# Side-chain swaps in a nanobody modelled against ribosome-binding factor A

Target, ribosome-binding factor A from Bacteroidota (possibly one domain of the protein): MDSRRQQKIGMLMKEEFSSLLNKDYKVLFGKGLISVTNVKVTSDLSIARFYLSIFNVEDKEETLKRFRELTAEFRGKLGGKLRHQLRKIPEFEFYIDETLDYVFHMEQVLKDLKKE

Starting nanobody (VHH): DVQLVESGGGLVQPGGSLRLSCAYSGSISGLLSVDWYRQAPGKERELVAGINLIPTNYADSTNYADSVKGRFTISRDSAKNTVYLQMNSLKPEDTAVYYCNADKLILDREVHYWGQGTQVTVSS

The site has two neighbouring parts. One is a helical surface where the target's positively charged Arg4, Arg5 and Lys8 give way to hydrophobic Ile9, Met11 and Leu12, and then to Glu15. The other includes the target's helical His84 and Gln85 and its loop residues Leu45 and Arg87. In the starting nanobody, CDR1 meets target Arg4 and Lys8, CDR2 lies against target Met11, Leu12 and Glu15, and CDR3 spans both parts.

All structures and outcomes here come from a structure prediction model, so real binding may differ. Residues are numbered sequentially along each chain, without an antibody numbering scheme, and belong to the nanobody unless marked as the target's. Each design is made from and compared with the running best, initially the starting sequence.

## Asn57Tyr

With Asn57Tyr, the nanobody is expected to be a weaker binder. Asn57, in CDR2, has no steady contact with the target, and the tyrosine design cannot be placed reliably. No lost contact explains the result, and the swap is dropped.

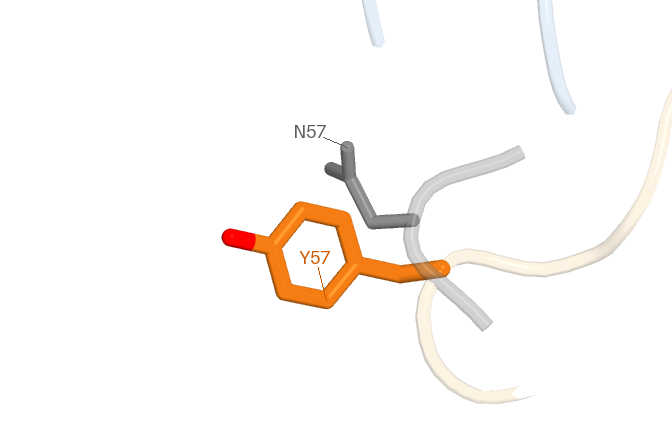
Asn57Tyr laid onto the earlier design's pose, with the old side chain gray and the new one orange; target residues, blue in these close-ups, are too distant to be drawn here. These views use one predicted model apiece and draw its polar contacts as dashes; the text goes by what most predictions agree on, which may be fewer bonds.

## Ile54Val + Tyr58Phe + Leu105Val

The design carrying Ile54Val + Tyr58Phe + Leu105Val comes out behind in the prediction. In CDR2, Ile54 rests against target Met11, Leu12 and Glu15, while Tyr58 only grazes target Lys14. Leu105 in CDR3 contacts target Ile9 and Gln85. Each replacement trims a side chain and the pose becomes uncertain, but the loss cannot be assigned to one swap. The set is discarded.

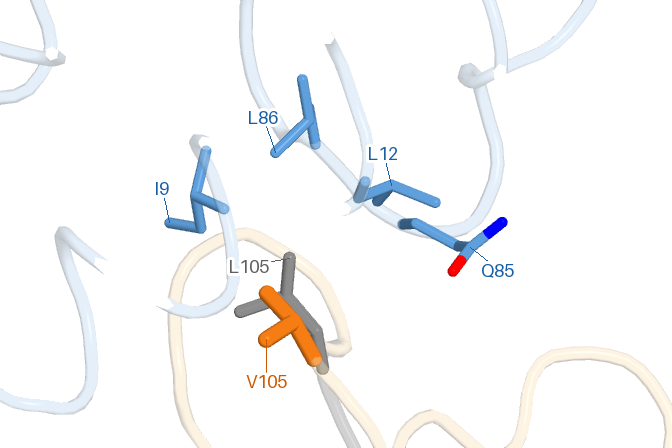
Leu105Val with target Ile9, Leu12, Gln85 and Leu86.

## Leu107Tyr + Glu110Asp + Val111Tyr

Weaker binding is expected from Leu107Tyr + Glu110Asp + Val111Tyr, all in CDR3. Leu107 lies against target His84 and Arg87, and its backbone hydrogen-bonds to both and to target Gln85. Glu110 touches target Arg5 and forms a salt bridge with target Lys8, whereas Val111 has no lasting contact. Added bulk or the shorter acid could be responsible, but the model finds no dependable pose to examine. The running best is unchanged.

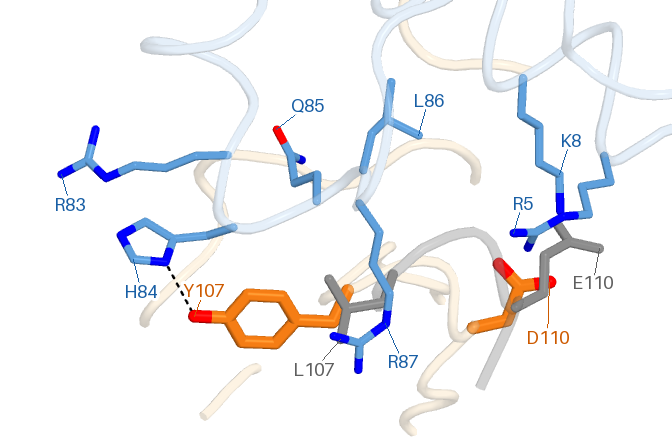
Leu107Tyr and Glu110Asp with target Arg5, Lys8 and the stretch from Arg83 to Arg87.

## Ile54Lys + Asn57Ala + Glu110Asp

Ile54Lys + Asn57Ala + Glu110Asp falls behind in the prediction and is not kept. Lysine puts a charge where Ile54 meets target Met11 and Leu12, and aspartate shortens the side chain that reaches target Lys8. Asn57 has no steady contact to lose. With the swaps combined and the placement uncertain, these remain only possible causes.

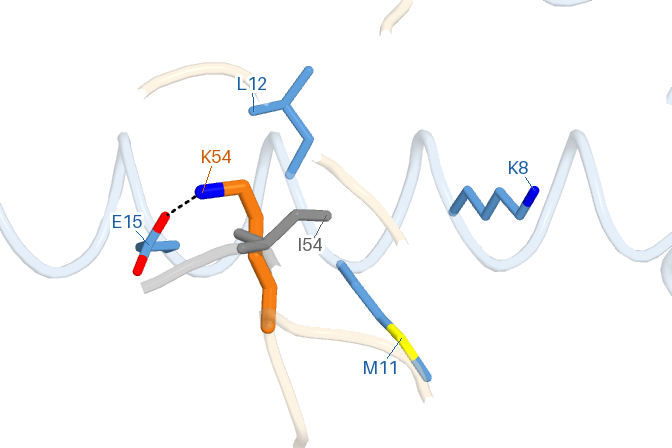
Ile54Lys with target Lys8, Met11, Leu12 and Glu15.

## Leu32Asn

Leu32Asn is expected to give a weaker binder. Leu32 in CDR1 leans on target Lys8, whose hydrocarbon stem can pair with a nonpolar side chain. Polar asparagine may suit that surface less well, though its design yields no trustworthy pose. Leucine stays.

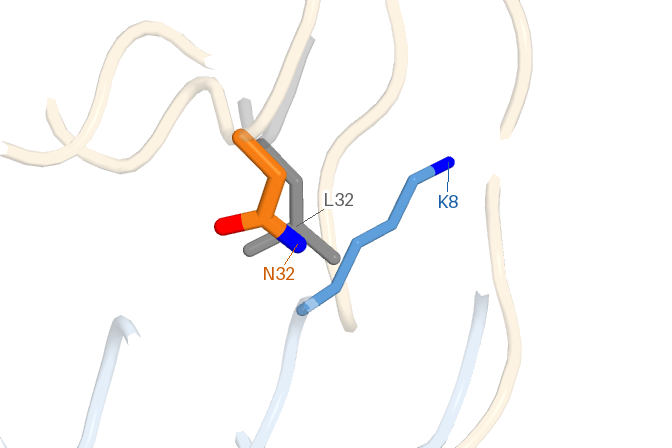
Leu32Asn beside target Lys8.

## Gly50Leu

The Gly50Leu design comes out behind in the prediction and is set aside. Gly50 in CDR2 makes no steady target contact, and leucine leaves the complex poorly defined. The contacts offer no explanation, although a glycine site may lack room for a large side chain.

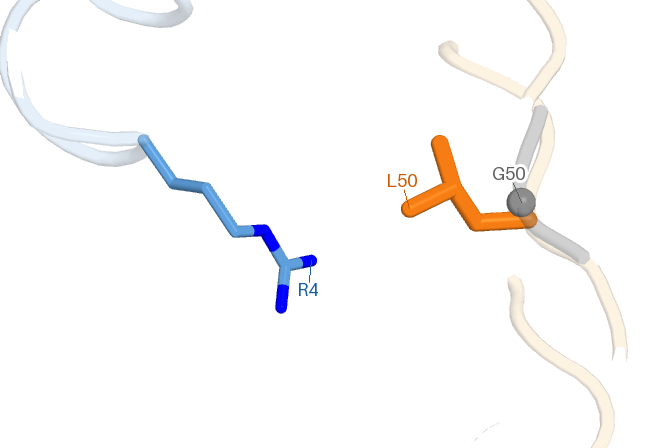
Gly50Leu near target Arg4.

## Ser33Glu

Ser33Glu comes out about level with the running best in the prediction. Ser33 in CDR1 hydrogen-bonds to target Lys8, and glutamate instead forms salt bridges with target Arg4 and Lys8. The charges match, but the cost of desolvating and ordering a flexible acid may cancel the benefit. Serine is retained.

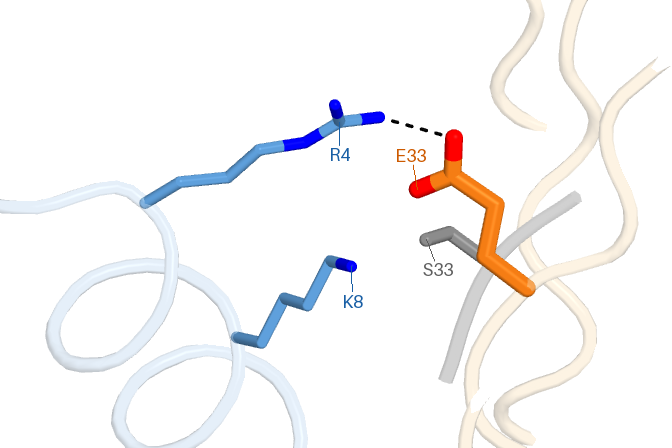
Ser33Glu with target Arg4 and Lys8.

## Leu107Tyr

On its own, Leu107Tyr is expected to make a weaker binder and is rejected. Leucine sits where the CDR3 backbone bonds to target His84, Gln85 and Arg87, and with tyrosine no reliable pose emerges. The larger ring may disturb that close approach. This swap could be enough to account for the earlier triple containing it, so that result says little about Glu110Asp or Val111Tyr.

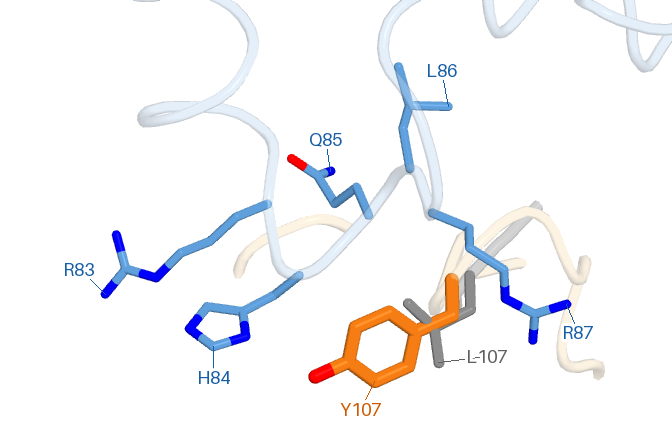
Leu107Tyr with the target stretch from Arg83 to Arg87.

## Leu32His + Gly50Ile + Asp108Gly

The prediction puts Leu32His + Gly50Ile + Asp108Gly behind the running best. Asp108 in CDR3 contacts target Leu45 and Arg87 and hydrogen-bonds to the latter's backbone, while its own backbone bonds to target Arg5 and Gln85. Glycine removes that side chain and may loosen the loop. The design also replaces the leucine at target Lys8 and adds bulk at position 50, so its uncertain placement has several possible sources. None of the swaps is kept.

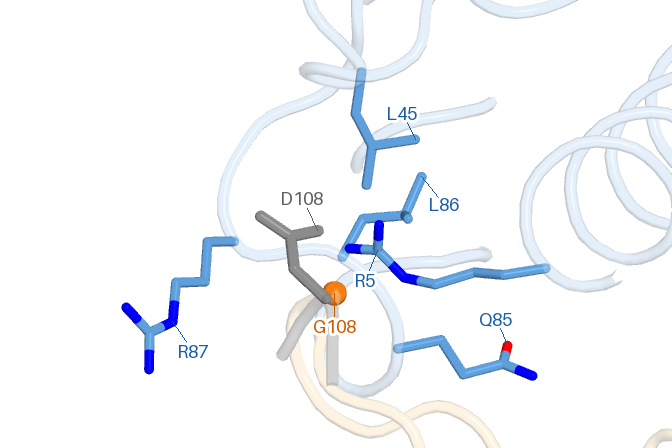
Asp108Gly laid onto the earlier design's pose, with target Arg5, Leu45, Gln85, Leu86 and Arg87.

## Leu32Tyr

Leu32Tyr yields a design expected to be a weaker binder, and it is dropped. A ring replaces the leucine against target Lys8, and the model cannot settle on a pose. Together with the asparagine and histidine designs, this suggests that the position prefers leucine's aliphatic shape.

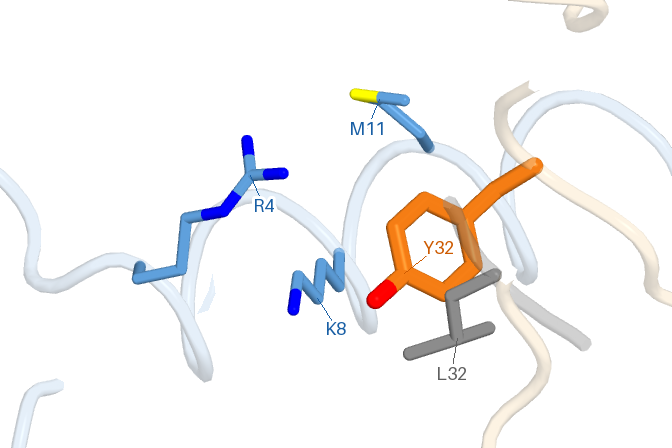
Leu32Tyr with target Arg4, Lys8 and Met11.

## Ser33Trp + Leu105Gly + Glu110Gln

Ser33Trp + Leu105Gly + Glu110Gln comes out behind in the prediction. Tryptophan replaces the small hydrogen-bond partner of target Lys8, glutamine removes a charge paired with that lysine, and glycine deletes the side chain touching target Ile9 and Gln85. Any of these could matter, and no reliable complex is obtained. The starting sequence remains the running best.

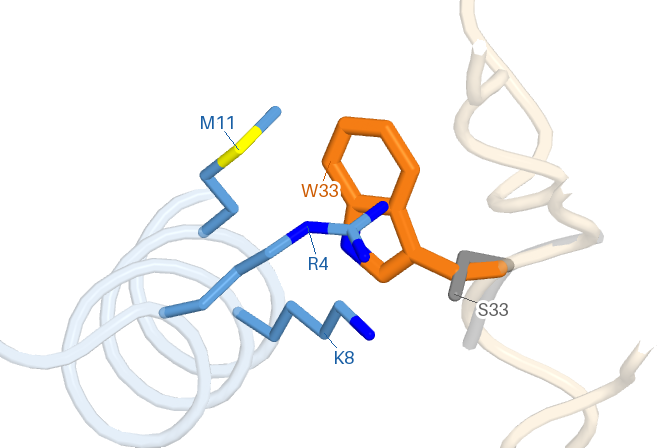
Ser33Trp laid onto the earlier design's pose, with target Arg4, Lys8 and Met11.

## Asn52Val

With Asn52Val, the design is expected to be a much stronger binder. Asn52 in CDR2 touches only target Met11, whereas valine nestles against both that methionine and target Lys8. Framework Asn63 also gains a hydrogen bond to target Arg4. A compact nonpolar group probably suits the methionine and the lysine stem better than an amide, which must give up water to sit there. This becomes the running best.

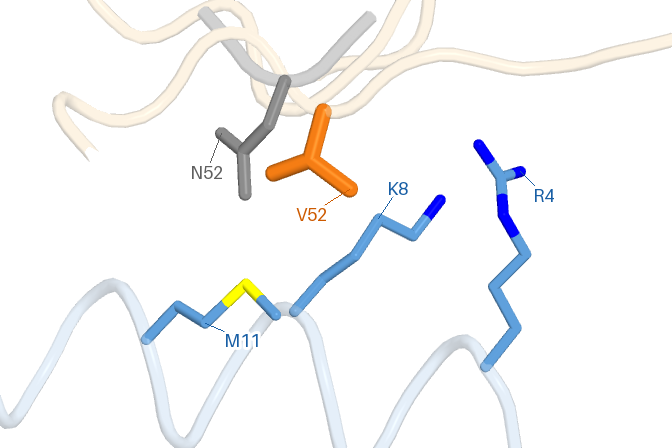
Asn52Val with target Arg4, Lys8 and Met11.

## Ile54Val

Ile54Val, made alone on the Val52 background, comes out ahead in the prediction and is carried forward. Valine keeps isoleucine's contacts with target Met11 and Glu15 but gives up target Leu12, which Leu32 now reaches. The smaller hydrophobic side chain may let the loops settle more closely. Its earlier appearance involved two other swaps and Asn52, so the results need not conflict.

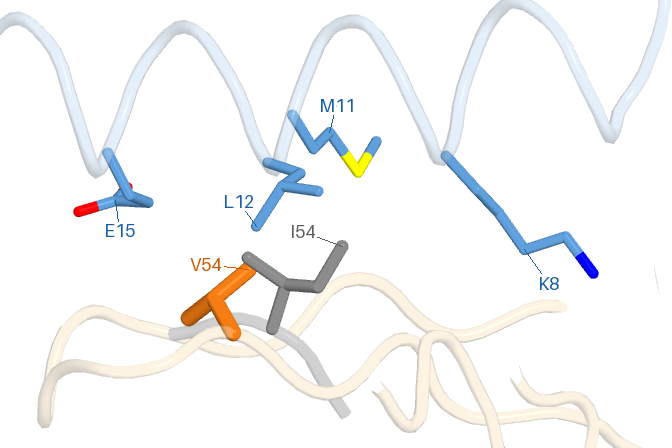
Ile54Val with target Lys8, Met11, Leu12 and Glu15.

## Ile51Asn + Asp103Glu + Ile106Leu

A much weaker binder is expected from Ile51Asn + Asp103Glu + Ile106Leu. Ile51 in CDR2 only brushes target Arg4, and Ile106 in CDR3 is similarly marginal at target His84 and Gln85. Asp103, also in CDR3, forms a salt bridge with target Lys8. The longer acid might misplace that charge, or the isoleucines might support loop shape, but the uncertain pose cannot distinguish these ideas. The set is discarded.

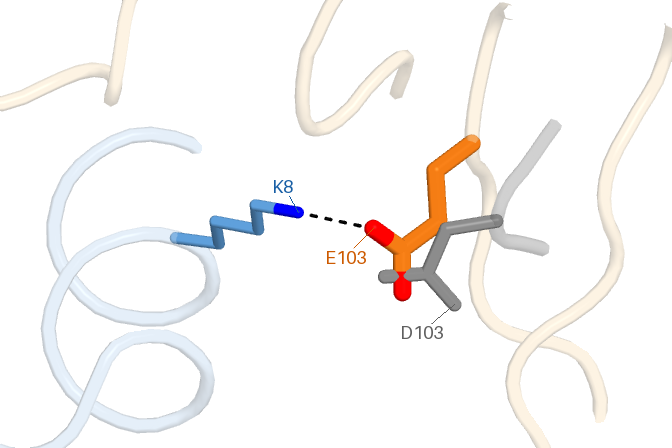
Asp103Glu beside target Lys8.

## Gly30Arg

Gly30Arg falls behind in the prediction. Gly30 in CDR1 scarcely reaches target Gln85, while arginine makes fuller contact with it, so the contacts do not explain the decline. Lost glycine flexibility or extra positive charge near a basic surface may contribute. Glycine stays.

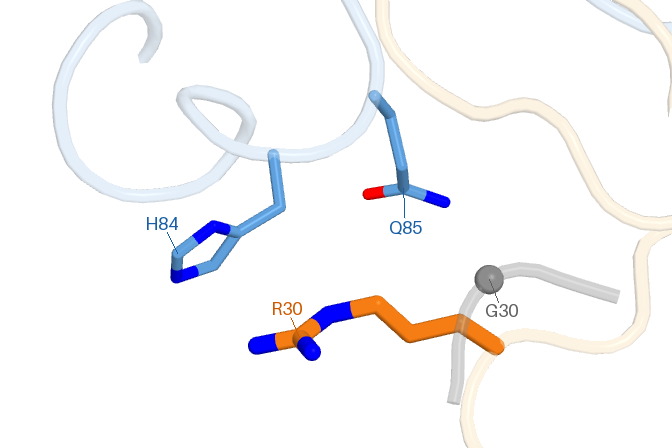
Gly30Arg with target His84 and Gln85.

## Pro55Ser + Thr56Arg + Tyr58Phe

The CDR2 combination Pro55Ser + Thr56Arg + Tyr58Phe is expected to be a stronger binder and becomes the running best. Ser55 largely gives up proline's contact with target Glu15. Where Thr56 only grazed that glutamate, Arg56 lies along it, bonds to it through the backbone, forms salt bridges with target Glu15 and Glu16, and hydrogen-bonds to target Ser19. Phe58 rests against target Lys14, Glu15 and Ser18, where Tyr58 had no steady contact in the previous running best.

Asn57 also gains hydrogen bonds to target Glu15, while Leu32 loses target Leu12. The loop appears to match this acidic end of the site better, although no single swap can take the credit.

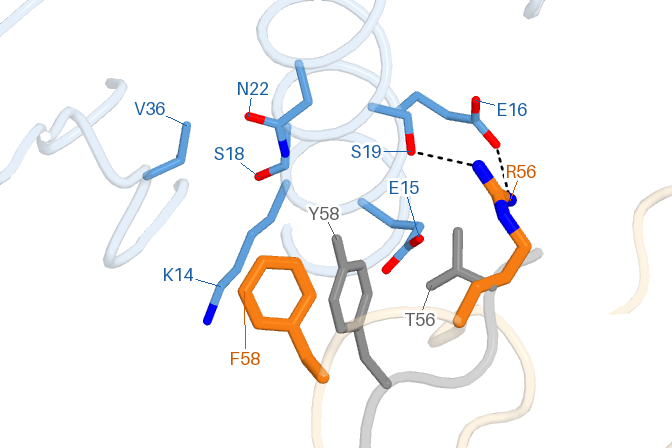
Thr56Arg and Tyr58Phe with target Lys14, Glu15, Glu16, Ser18, Ser19, Asn22 and Val36.

## Ile106Pro

Ile106Pro comes out far behind in the prediction and is rejected. Ile106 has only glancing contact with target His84 and Gln85, yet with proline the nanobody has no dependable placement. Proline restricts the backbone and lacks an amide hydrogen, so it may distort the adjoining segment where Leu107 and Asp108 bond to the target.

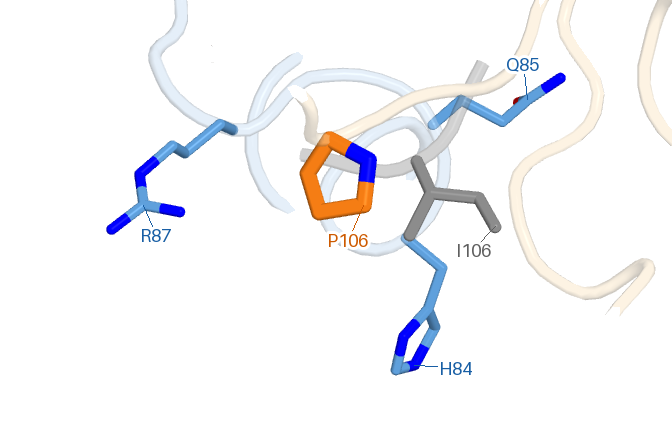
Ile106Pro with target His84, Gln85 and Arg87.

## Ser33Gly

The Ser33Gly design is expected to be a weaker binder. Serine's hydrogen bond to target Lys8 disappears, and Val52 loses that lysine too. Arg56 gives up its salt bridge with target Glu15 and its bond to target Ser19. New contacts from Asp35 and Asp103 to target Lys8, and from Leu105 to target Leu86, apparently do not compensate. Since glutamate was tolerated earlier, position 33 seems to need a polar partner for the lysine, and serine is kept.

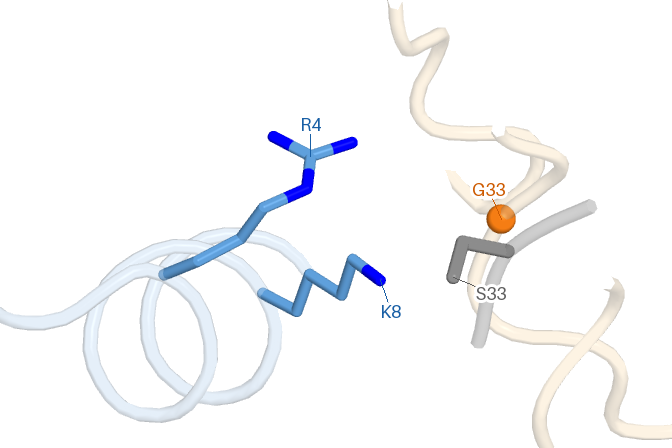
Ser33Gly with target Arg4 and Lys8.

## Ser55Lys

The prediction places Ser55Lys behind the running best. Serine only skims target Glu15, whereas lysine bonds to it through the backbone and forms a salt bridge with target Glu16. Leu32 gains target Leu12 and Val54 gains target Glu15. However, Arg56 loses its salt bridge, backbone bond and close contact with that glutamate, and Arg109 approaches the like charge of target Arg87. The adjacent cations may compete for one acidic patch. The swap is not kept.

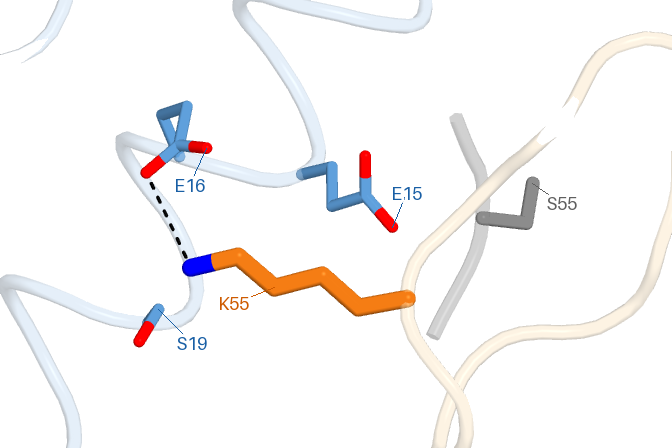
Ser55Lys with target Glu15, Glu16 and Ser19.

## The resulting nanobody

The best design overall carries Asn52Val + Ile54Val + Pro55Ser + Thr56Arg + Tyr58Phe, all in CDR2. It is expected to be a much stronger binder than the start, and its interface is modelled with confidence.

Final sequence: DVQLVESGGGLVQPGGSLRLSCAYSGSISGLLSVDWYRQAPGKERELVAGIVLVSRNFADSTNYADSVKGRFTISRDSAKNTVYLQMNSLKPEDTAVYYCNADKLILDREVHYWGQGTQVTVSS

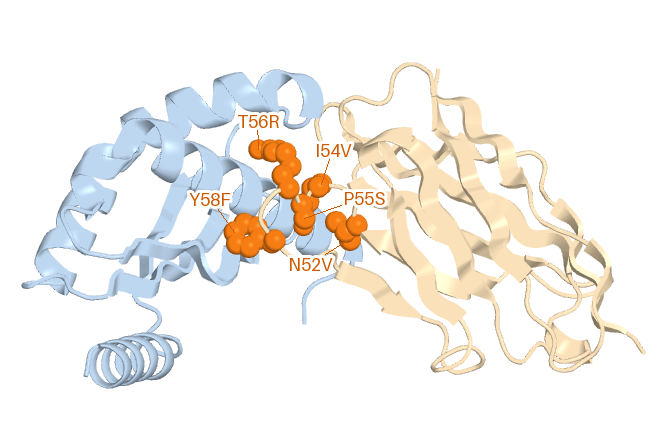
The whole final complex, with the target pale blue, the nanobody pale orange and side chains that differ from the start shown as orange spheres.

## What this target wants from a binder

At the basic end of the site, the predictions favor acidic and polar partners: Asp35 and Asn63 for target Arg4, and Ser33, Asp103 and Glu110 for target Lys8. Leu32 and Val52 supply nonpolar contact with the same lysine. Around target Met11 and Leu12, they favor small hydrophobic side chains at 52 and 54, with Asn52Val giving the clearest single gain.

At target Glu15 and Glu16, the favored arrangement has a cation, Arg56, supported by hydrogen bonds from Asn57 and the ring of Phe58, although that arrangement arose from combined swaps. In CDR3, the predictions favor preserving Leu105 against target Ile9 and Gln85, along with the backbone bonds from Leu107 and Asp108 to the target's His84 to Arg87 stretch.

They disfavor asparagine or tyrosine at 32, glycine at 33, bulk at 50, proline at 106, tyrosine at 107 and, on the starting loop, tyrosine at 57. Arginine at 30 and lysine at 55 also come out behind despite making new contacts, so an added contact is best judged by what happens to the rest of the interface.